The target is a protein disulfide-isomerase from Rhodopirellula, possibly a single domain of it.

Target sequence: MAAMTVFIGLVSSTASAEMPIIGKVVSSLSASKVARPSATELVSADTPMWHDDFDSGWAAARRSGRPMLIFITSEDCRFCDAMKQNTFCDASIRSRLANGFVPIILRPDTNPNILARIPVTTYPTTLLAVPRGKVIAHRVGYQPPDRLHELLGLAPSSPN

Starting minibinder: NEEEEFSEERLERLMEQYLLAMIKAHENPTEEAEEAAEFYFDRLNAYLERHRDKISDETLERAFRSMARYFRRVGNPDAVQKFKIQLEFYRIAR

The two are predicted to dock like this:
Amino acid sequence: MAAMTVFIGLVSSTASAEMPIIGKVVSSLSASKVARPSATELVSADTPMWHDDFDSGWAAARRSGRPMLIFITSEDCRFCDAMKQNTFCDASIRSRLANGFVPIILRPDTNPNILARIPVTTYPTTLLAVPRGKVIAHRVGYQPPDRLHELLGLAPSSPN
Amino acid sequence: NEEEEFSEERLERLMEQYLLAMIKAHENPTEEAEEAAEFYFDRLNAYLERHRDKISDETLERAFRSMARYFRRVGNPDAVQKFKIQLEFYRIAR
Repeated sequence: MAAMTVFIGLVSSTASAEMPIIGKVVSSLSASKVARPSATELVSADTPMWHDDFDSGWAAARRSGRPMLIFITSEDCRFCDAMKQNTFCDASIRSRLANGFVPIILRPDTNPNILARIPVTTYPTTLLAVPRGKVIAHRVGYQPPDRLHELLGLAPSSPN
Repeated sequence: NEEEEFSEERLERLMEQYLLAMIKAHENPTEEAEEAAEFYFDRLNAYLERHRDKISDETLERAFRSMARYFRRVGNPDAVQKFKIQLEFYRIAR
């Protein structure tokens, strides 16, 4: 187990194929667009980009300074599916994640290296962490939207 | 002035201070408890970074096992898991 502070500068794909409702979404935050948005455009702006690769998500968090919301899931997990459908499809959760966090989804089959080092035995598990390596929160089991809002509220005010 | 020689005992003490602060903040999340946890995280992180050439994966694991025995006795398996995750994230961040 190595000591603190490793700089990670890798960039990887951010698509989430496993979560169609909260999966790949169109990022509408082009710097050149300032037109008054329609309802469809507002929904696109409130759609978080999930990273399905741990290293790419951490690199994005370092670049933005945003905290990471890490959702650890597995196949054949009823509570994981319920959290995907009920919590991560909630409009206020989606908006908050899109505008303040780097959401990362980890499965054993897509992220075996990191999950071998942090052997999570209960699914789902949700982590809130910052790119300097501090784990702010650790929640085991299903988290409904109000409980996830409480967890997200623990994040530091990093934009400043 | 804290550029002194690396000591496994000091590493273990810094880990203990941080772990106890994490437990306090988890049990009673006040602004003071969160600030204390942040303070001890920064002290541990600074020490690890200062001595990164002297701190191997084996050294960290040894220090963690010492602290994990304590937390298992107080019956908080989630705290032990969180600490293990915290150590891995420290290693990745460096």

Every structure and outcome here comes from prediction, with no affinity measured.

## Trial 1

The parent sequence, meaning the best design so far, receives Gln86Asn and Arg94Gln. Gln86, in binder helix 4, hydrogen-bonds to the backbone of target Gly133 and Val135, while Arg94 has no lasting contact. Do the changes favour or disfavour predicted binding?

They strongly disfavour it, leaving no reliable model of the complex. Asparagine may be too short to reach that backbone, though neither change is tested alone.

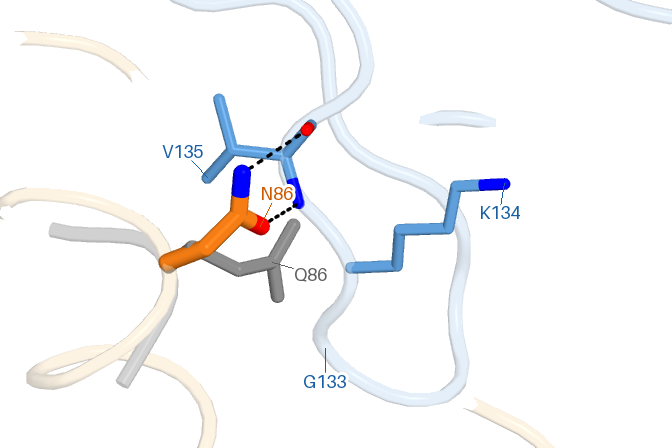
Gln86Asn beside target Gly133, Lys134 and Val135, with the old side chain gray, the new one orange and target residues blue. Each close-up shows one of several predicted models, with close polar atoms joined by dashes; the discussion ignores those that don't recur across predictions.

## Trial 2

Lys82Leu replaces a helix 4 residue resting against target Val135 and His138. Does the variant gain or lose predicted affinity?

Neither; it is roughly conserved, and the parent stays. The binder shifts and leucine only grazes those residues, so lysine's charge seems dispensable.

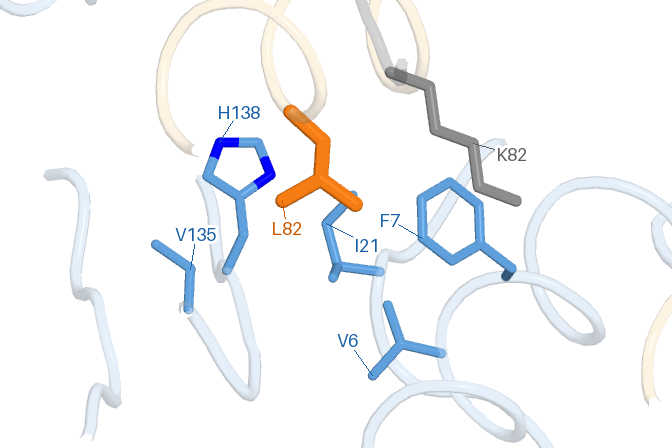
Lys82Leu near target Val135 and His138, with the old binder overlaid on the new pose.

## Trial 3

Lys84Gln and Glu88Asp alter helix 4. Lys84 brushes target Arg117, and Glu88 lies against Arg117 and Ile118. For predicted binding, is this an upgrade or a downgrade?

A large downgrade, with no dependable placement. Aspartate keeps the charge but may lack the reach, and Lys84Gln could share the blame.

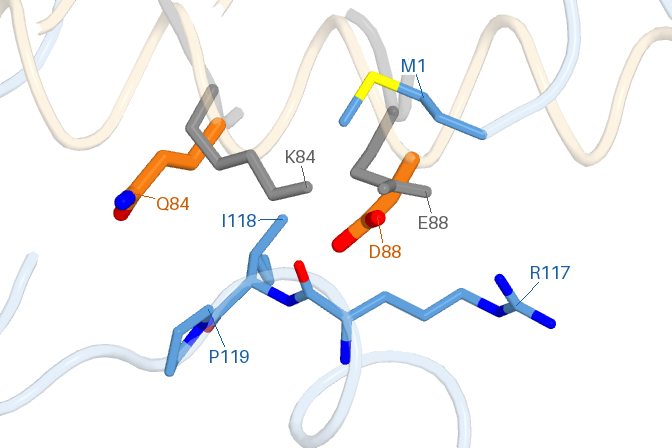
Glu88Asp and Lys84Gln near target Arg117, Ile118 and Pro119, overlaid on the parent's pose.

## Trial 4

Gln81Met removes a helix 4 hydrogen bond to target His138, and Gln86Lys replaces the amide that bonds to the target's Gly133 and Val135 backbone. Is there any predicted binding penalty?

Yes, a heavy one, and the binder's position becomes uncertain. Methionine hydrogen-bonds poorly, and lysine would bring positive charge near target Lys134. Either could be responsible.

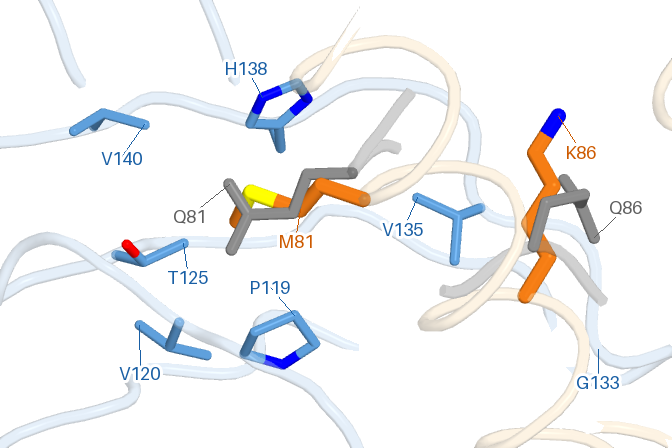
Gln81Met and Gln86Lys near target Pro119, Gly133, Val135 and His138.

## Trial 5

Leu60Pro and Glu61Ala fall in binder helix 3, where neither residue keeps contact with the target. True or false: the variant is predicted to bind less tightly than the parent?

False; modelled binding is roughly equal, and the parent stays. Neither new residue engages the target, which may explain the tolerance, although proline usually strains a helix.

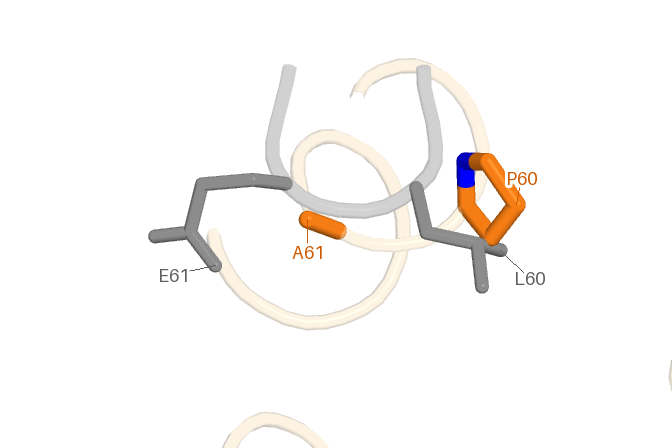
Leu60Pro and Glu61Ala, with the old binder overlaid on the new pose and no target residue close enough to draw.

## Trial 6

Gln86Phe and Arg91Trp put aromatic rings on helix 4. Gln86 bonds to the target's loop backbone, while Arg91 sits near the like-charged target Arg117. Is predicted binding tighter, looser or the same?

Far looser, with no trustworthy complex. Phenylalanine cannot make glutamine's hydrogen bonds, which may outweigh any relief from repulsion. Tryptophan's bulk could also hurt.

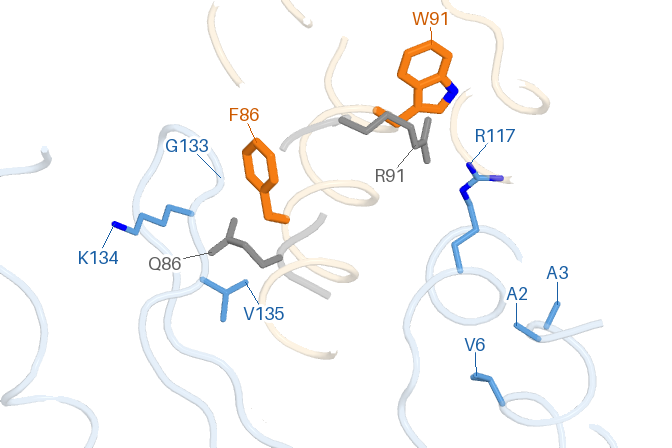
Gln86Phe and Arg91Trp near target Arg117, Gly133, Lys134 and Val135.

## Trial 7

Glu58Gln alters a binder helix 3 residue with no regular target contact, while Gln86Asn shortens the link to target Gly133 and Val135. Does the pair favour or disfavour predicted binding?

It strongly disfavours it, and no convincing arrangement emerges. Gln86Asn has now fared badly with two different non-contacting partners, suggesting that glutamine's length matters.

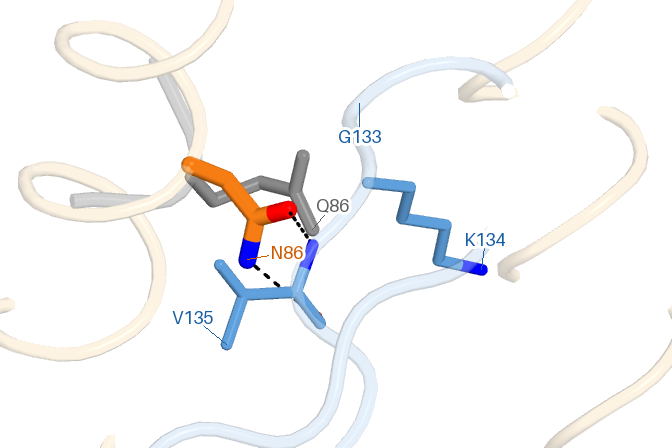
Gln86Asn beside target Gly133, Lys134 and Val135.

## Trial 8

Glu61Ala, away from the interface, joins Tyr90Lys in helix 4, where tyrosine just grazes target Gly133. Does the variant gain or lose predicted affinity?

It gains, and both changes enter the parent sequence. Lys90 settles against Gly133, despite the nearby positive charge of target Arg132. The binder shifts: its Gln81 bonds to the target Pro119 backbone, its Asp78 meets target His138, and its Phe41 leaves target Lys134. This repositioning may help, but neither change is isolated.

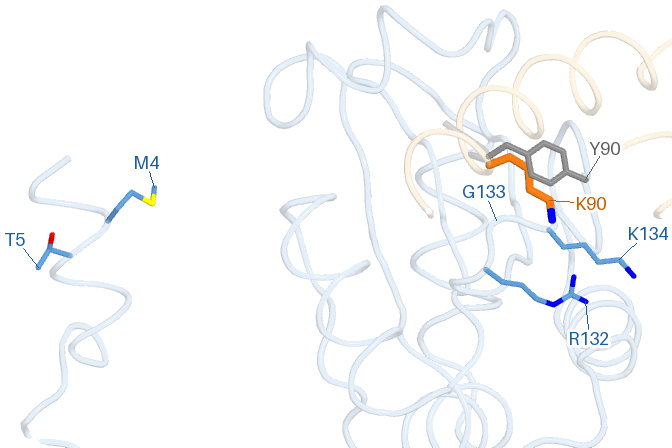
Tyr90Lys beside target Arg132, Gly133 and Lys134.

## Trial 9

Glu38Gln neutralises a helix 2 residue that forms salt bridges with target Arg132 and Lys134. Ile85Ala trims a helix 4 side chain lying on target Ile118 and Leu127. Is this a predicted upgrade or downgrade?

A steep downgrade, with no reliable docking. Lost charge pairing, lost hydrophobic contact or both could explain it.

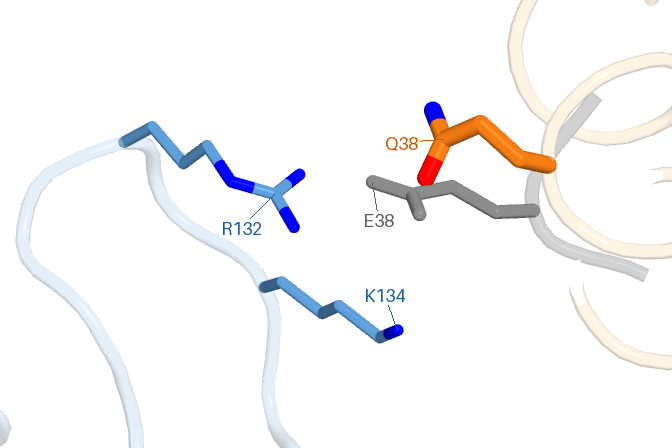
Glu38Gln near target Arg132 and Lys134, overlaid on the parent's pose.

## Trial 10

Phe41Trp enlarges a helix 2 residue that currently makes no consistent target contact. Is there any predicted binding penalty?

None; it is a bonus, and the change is carried forward. Trp41 reaches target Lys134, probably because its larger ring offers more surface to the lysine chain. The gain comes even though binder Glu38 loses its salt bridge to target Arg132.

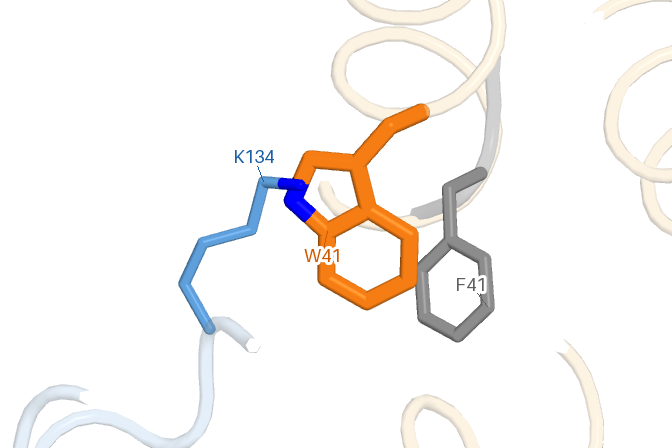
Phe41Trp beside target Lys134.

## Trial 11

Glu88Asp and Arg91Lys both preserve charge. Glu88 touches target Ile118 and forms a salt bridge with target Arg117, while Arg91 sits close to that same arginine. True or false: predicted binding is less tight than the parent's?

True, and by far, with no credible complex. Glu88Asp also features in trial 3, so the shorter acid is the likelier cause.

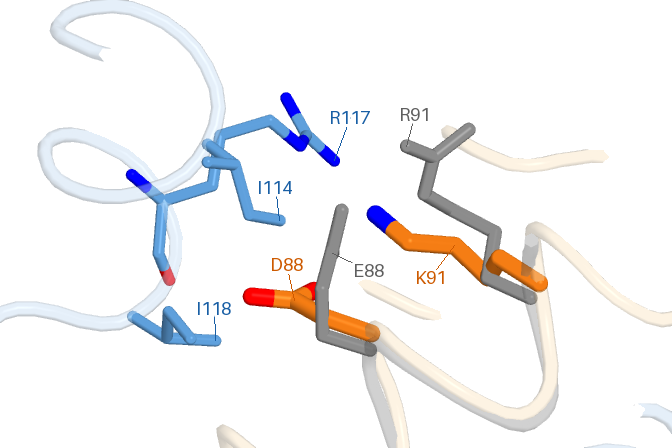
Glu88Asp and Arg91Lys near target Ile114, Arg117 and Ile118, overlaid on the parent's pose.

## Trial 12

Gln81His replaces a residue that hydrogen-bonds to target His138 and the Pro119 backbone and touches Val120. Arg91Leu removes the positive charge near target Arg117. Is predicted binding tighter, looser or the same?

Tighter, and both changes are kept. His81 retains the Pro119 bond and leans on target Thr121, while Leu91 skims Arg117. Binder Asp57 gains a salt bridge to Arg117, binder Lys90 bonds to the target Arg132 backbone, and binder Glu38 loses its bridge to target Lys134. Reduced repulsion plausibly helps, but the credit cannot be divided.

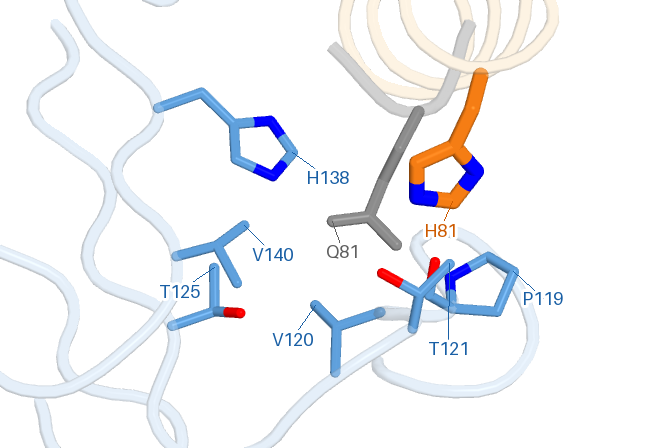
Gln81His near target Pro119, Val120, Thr121 and His138.

## Trial 13

Ile92Ala shrinks a helix 4 residue nestled against target Phe54, Ile114 and Arg117. Ala93Met enlarges the following loop residue, which touches target Trp58. Do they favour or disfavour predicted binding?

They sharply disfavour it, and the placement becomes unreliable. Alanine may leave a hydrophobic gap, and methionine may crowd Trp58.

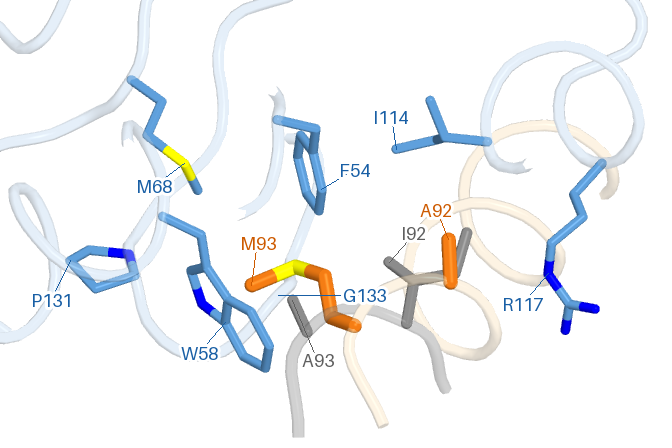
Ala93Met and Ile92Ala near target Phe54, Trp58, Ile114 and Arg117.

## Trial 14

Ala37Asp adds negative charge to helix 2, where alanine has no lasting target contact. Does the variant gain or lose predicted affinity?

It loses affinity and is dropped. Yet Asp37 forms a salt bridge with target Lys134, and binder Glu38 and Asp42 gain bridges to the same loop. Binder Lys90 does leave target Gly133, but the contacts do not clearly explain the loss.

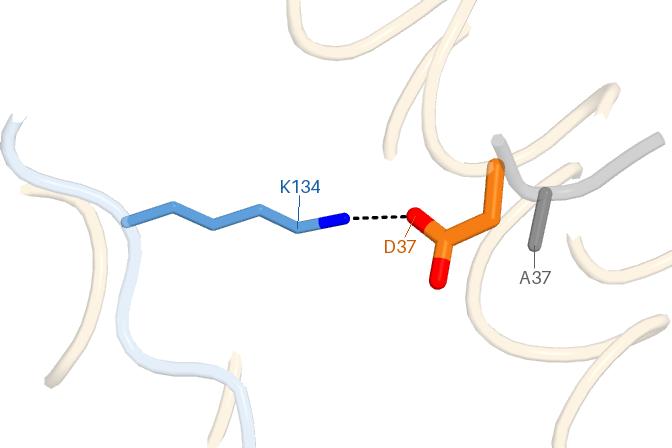
Ala37Asp beside target Lys134.

## Trial 15

Ala37Asp is paired with Leu60Val in helix 3. Neither original residue holds a target contact. Is this a predicted upgrade or downgrade from the parent?

A large downgrade. Asp37 again pairs with target Lys134, and Val60 stays off the interface. Binder Gln86 and Lys90 lose their backbone bonds to target Gly133 and Arg132, respectively, which may account for the deeper drop. How valine contributes is unclear.

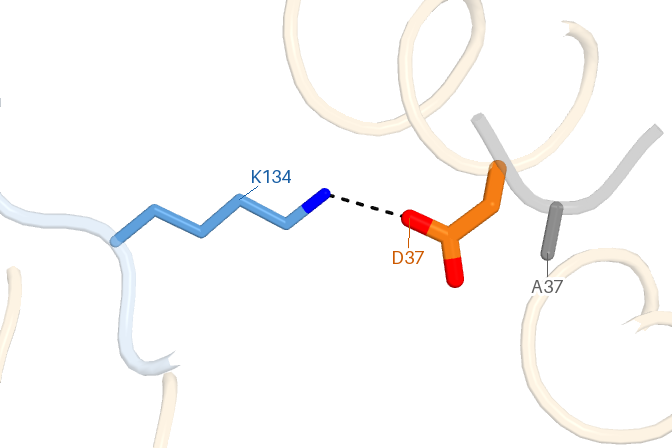
Ala37Asp next to target Lys134.

## Trial 16

Ile85Phe replaces a side chain fitted against target Ile118 and Pro119, and Ala93Gln enlarges the residue touching target Trp58. Is there any predicted binding penalty?

Yes, a severe one, with no dependable complex. Either larger side chain might overfill its space.

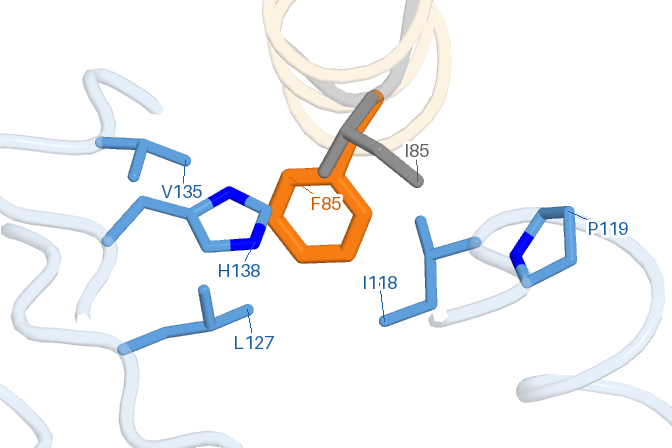
Ile85Phe near target Ile118, Pro119, Leu127 and Val135, overlaid on the parent's pose.

## Trial 17

Lys82Leu alters a contact with target His138, and Ile92Ala trims the residue against target Phe54, Ile114 and Arg117. True or false: the variant is predicted to bind less tightly?

True, much less tightly. Leu82 touches target Ile136, Ala137 and His138, but Ala92 no longer reaches Phe54, and binder Gln86 loses its bond to target Gly133. Lys82Leu alone is neutral in an earlier parent, so Ile92Ala is the likelier cause.

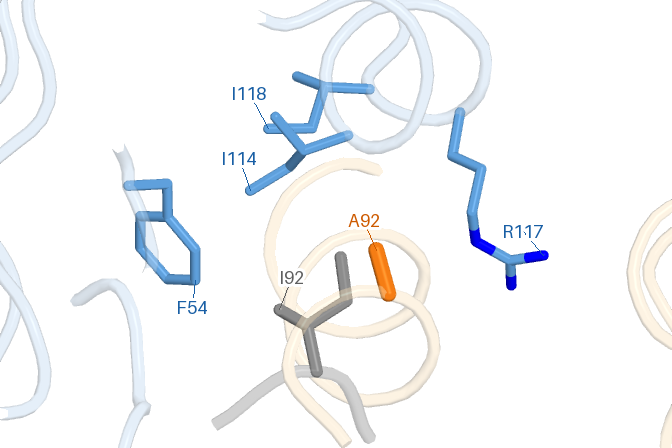
Ile92Ala near target Phe54, Ile114, Arg117 and Ile118.

## What the target wants

The best design comes from trial 12 and carries Phe41Trp, Glu61Ala, Gln81His, Tyr90Lys and Arg91Leu. Its interface is confidently modelled, and its predicted binding is far better than the starting design's.

Final sequence: NEEEEFSEERLERLMEQYLLAMIKAHENPTEEAEEAAEFYWDRLNAYLERHRDKISDETLARAFRSMARYFRRVGNPDAVHKFKIQLEFKLIAR

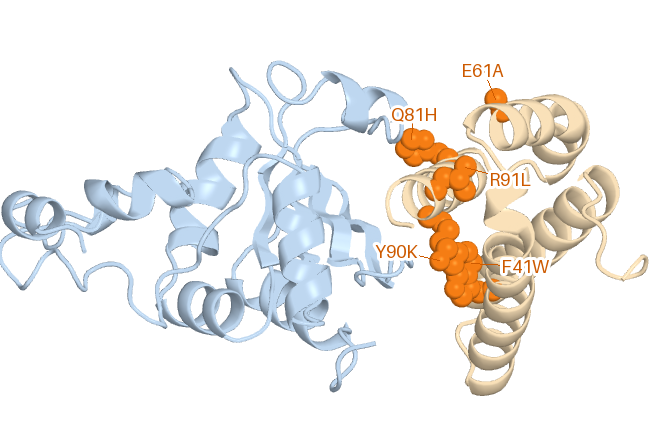
The final complex, with the target pale blue, the binder pale orange and side chains that differ from the start as orange spheres.

The predictions favour a hydrophobic face on binder helix 4. Phe89, never varied, sits at its centre among target Phe54, Met68, Ile70, Ile118, Ala129, Gly133 and Val135. Isoleucines at binder positions 85 and 92 flank it, and a small Ala93 meets target Trp58.

Around this core, they favour side chains that hydrogen-bond to the target's loop backbone: Gln86 to Gly133 and Val135, His81 to Pro119, and Lys90 to Arg132. Target Arg117 suits the binder's acidic Glu88 and Asp57, with an uncharged Leu91 nearby. Target Lys134 suits a broad ring at binder position 41, the only gain traced to a single change. Binder position 82 tolerates lysine or leucine.

The predictions argue against replacing Gln86, shortening Glu88 or Ile92, resizing Ile85 and enlarging Ala93, although all that evidence comes from paired changes. They also disfavour aspartate at binder position 37, where extra salt bridges come with weaker predicted binding.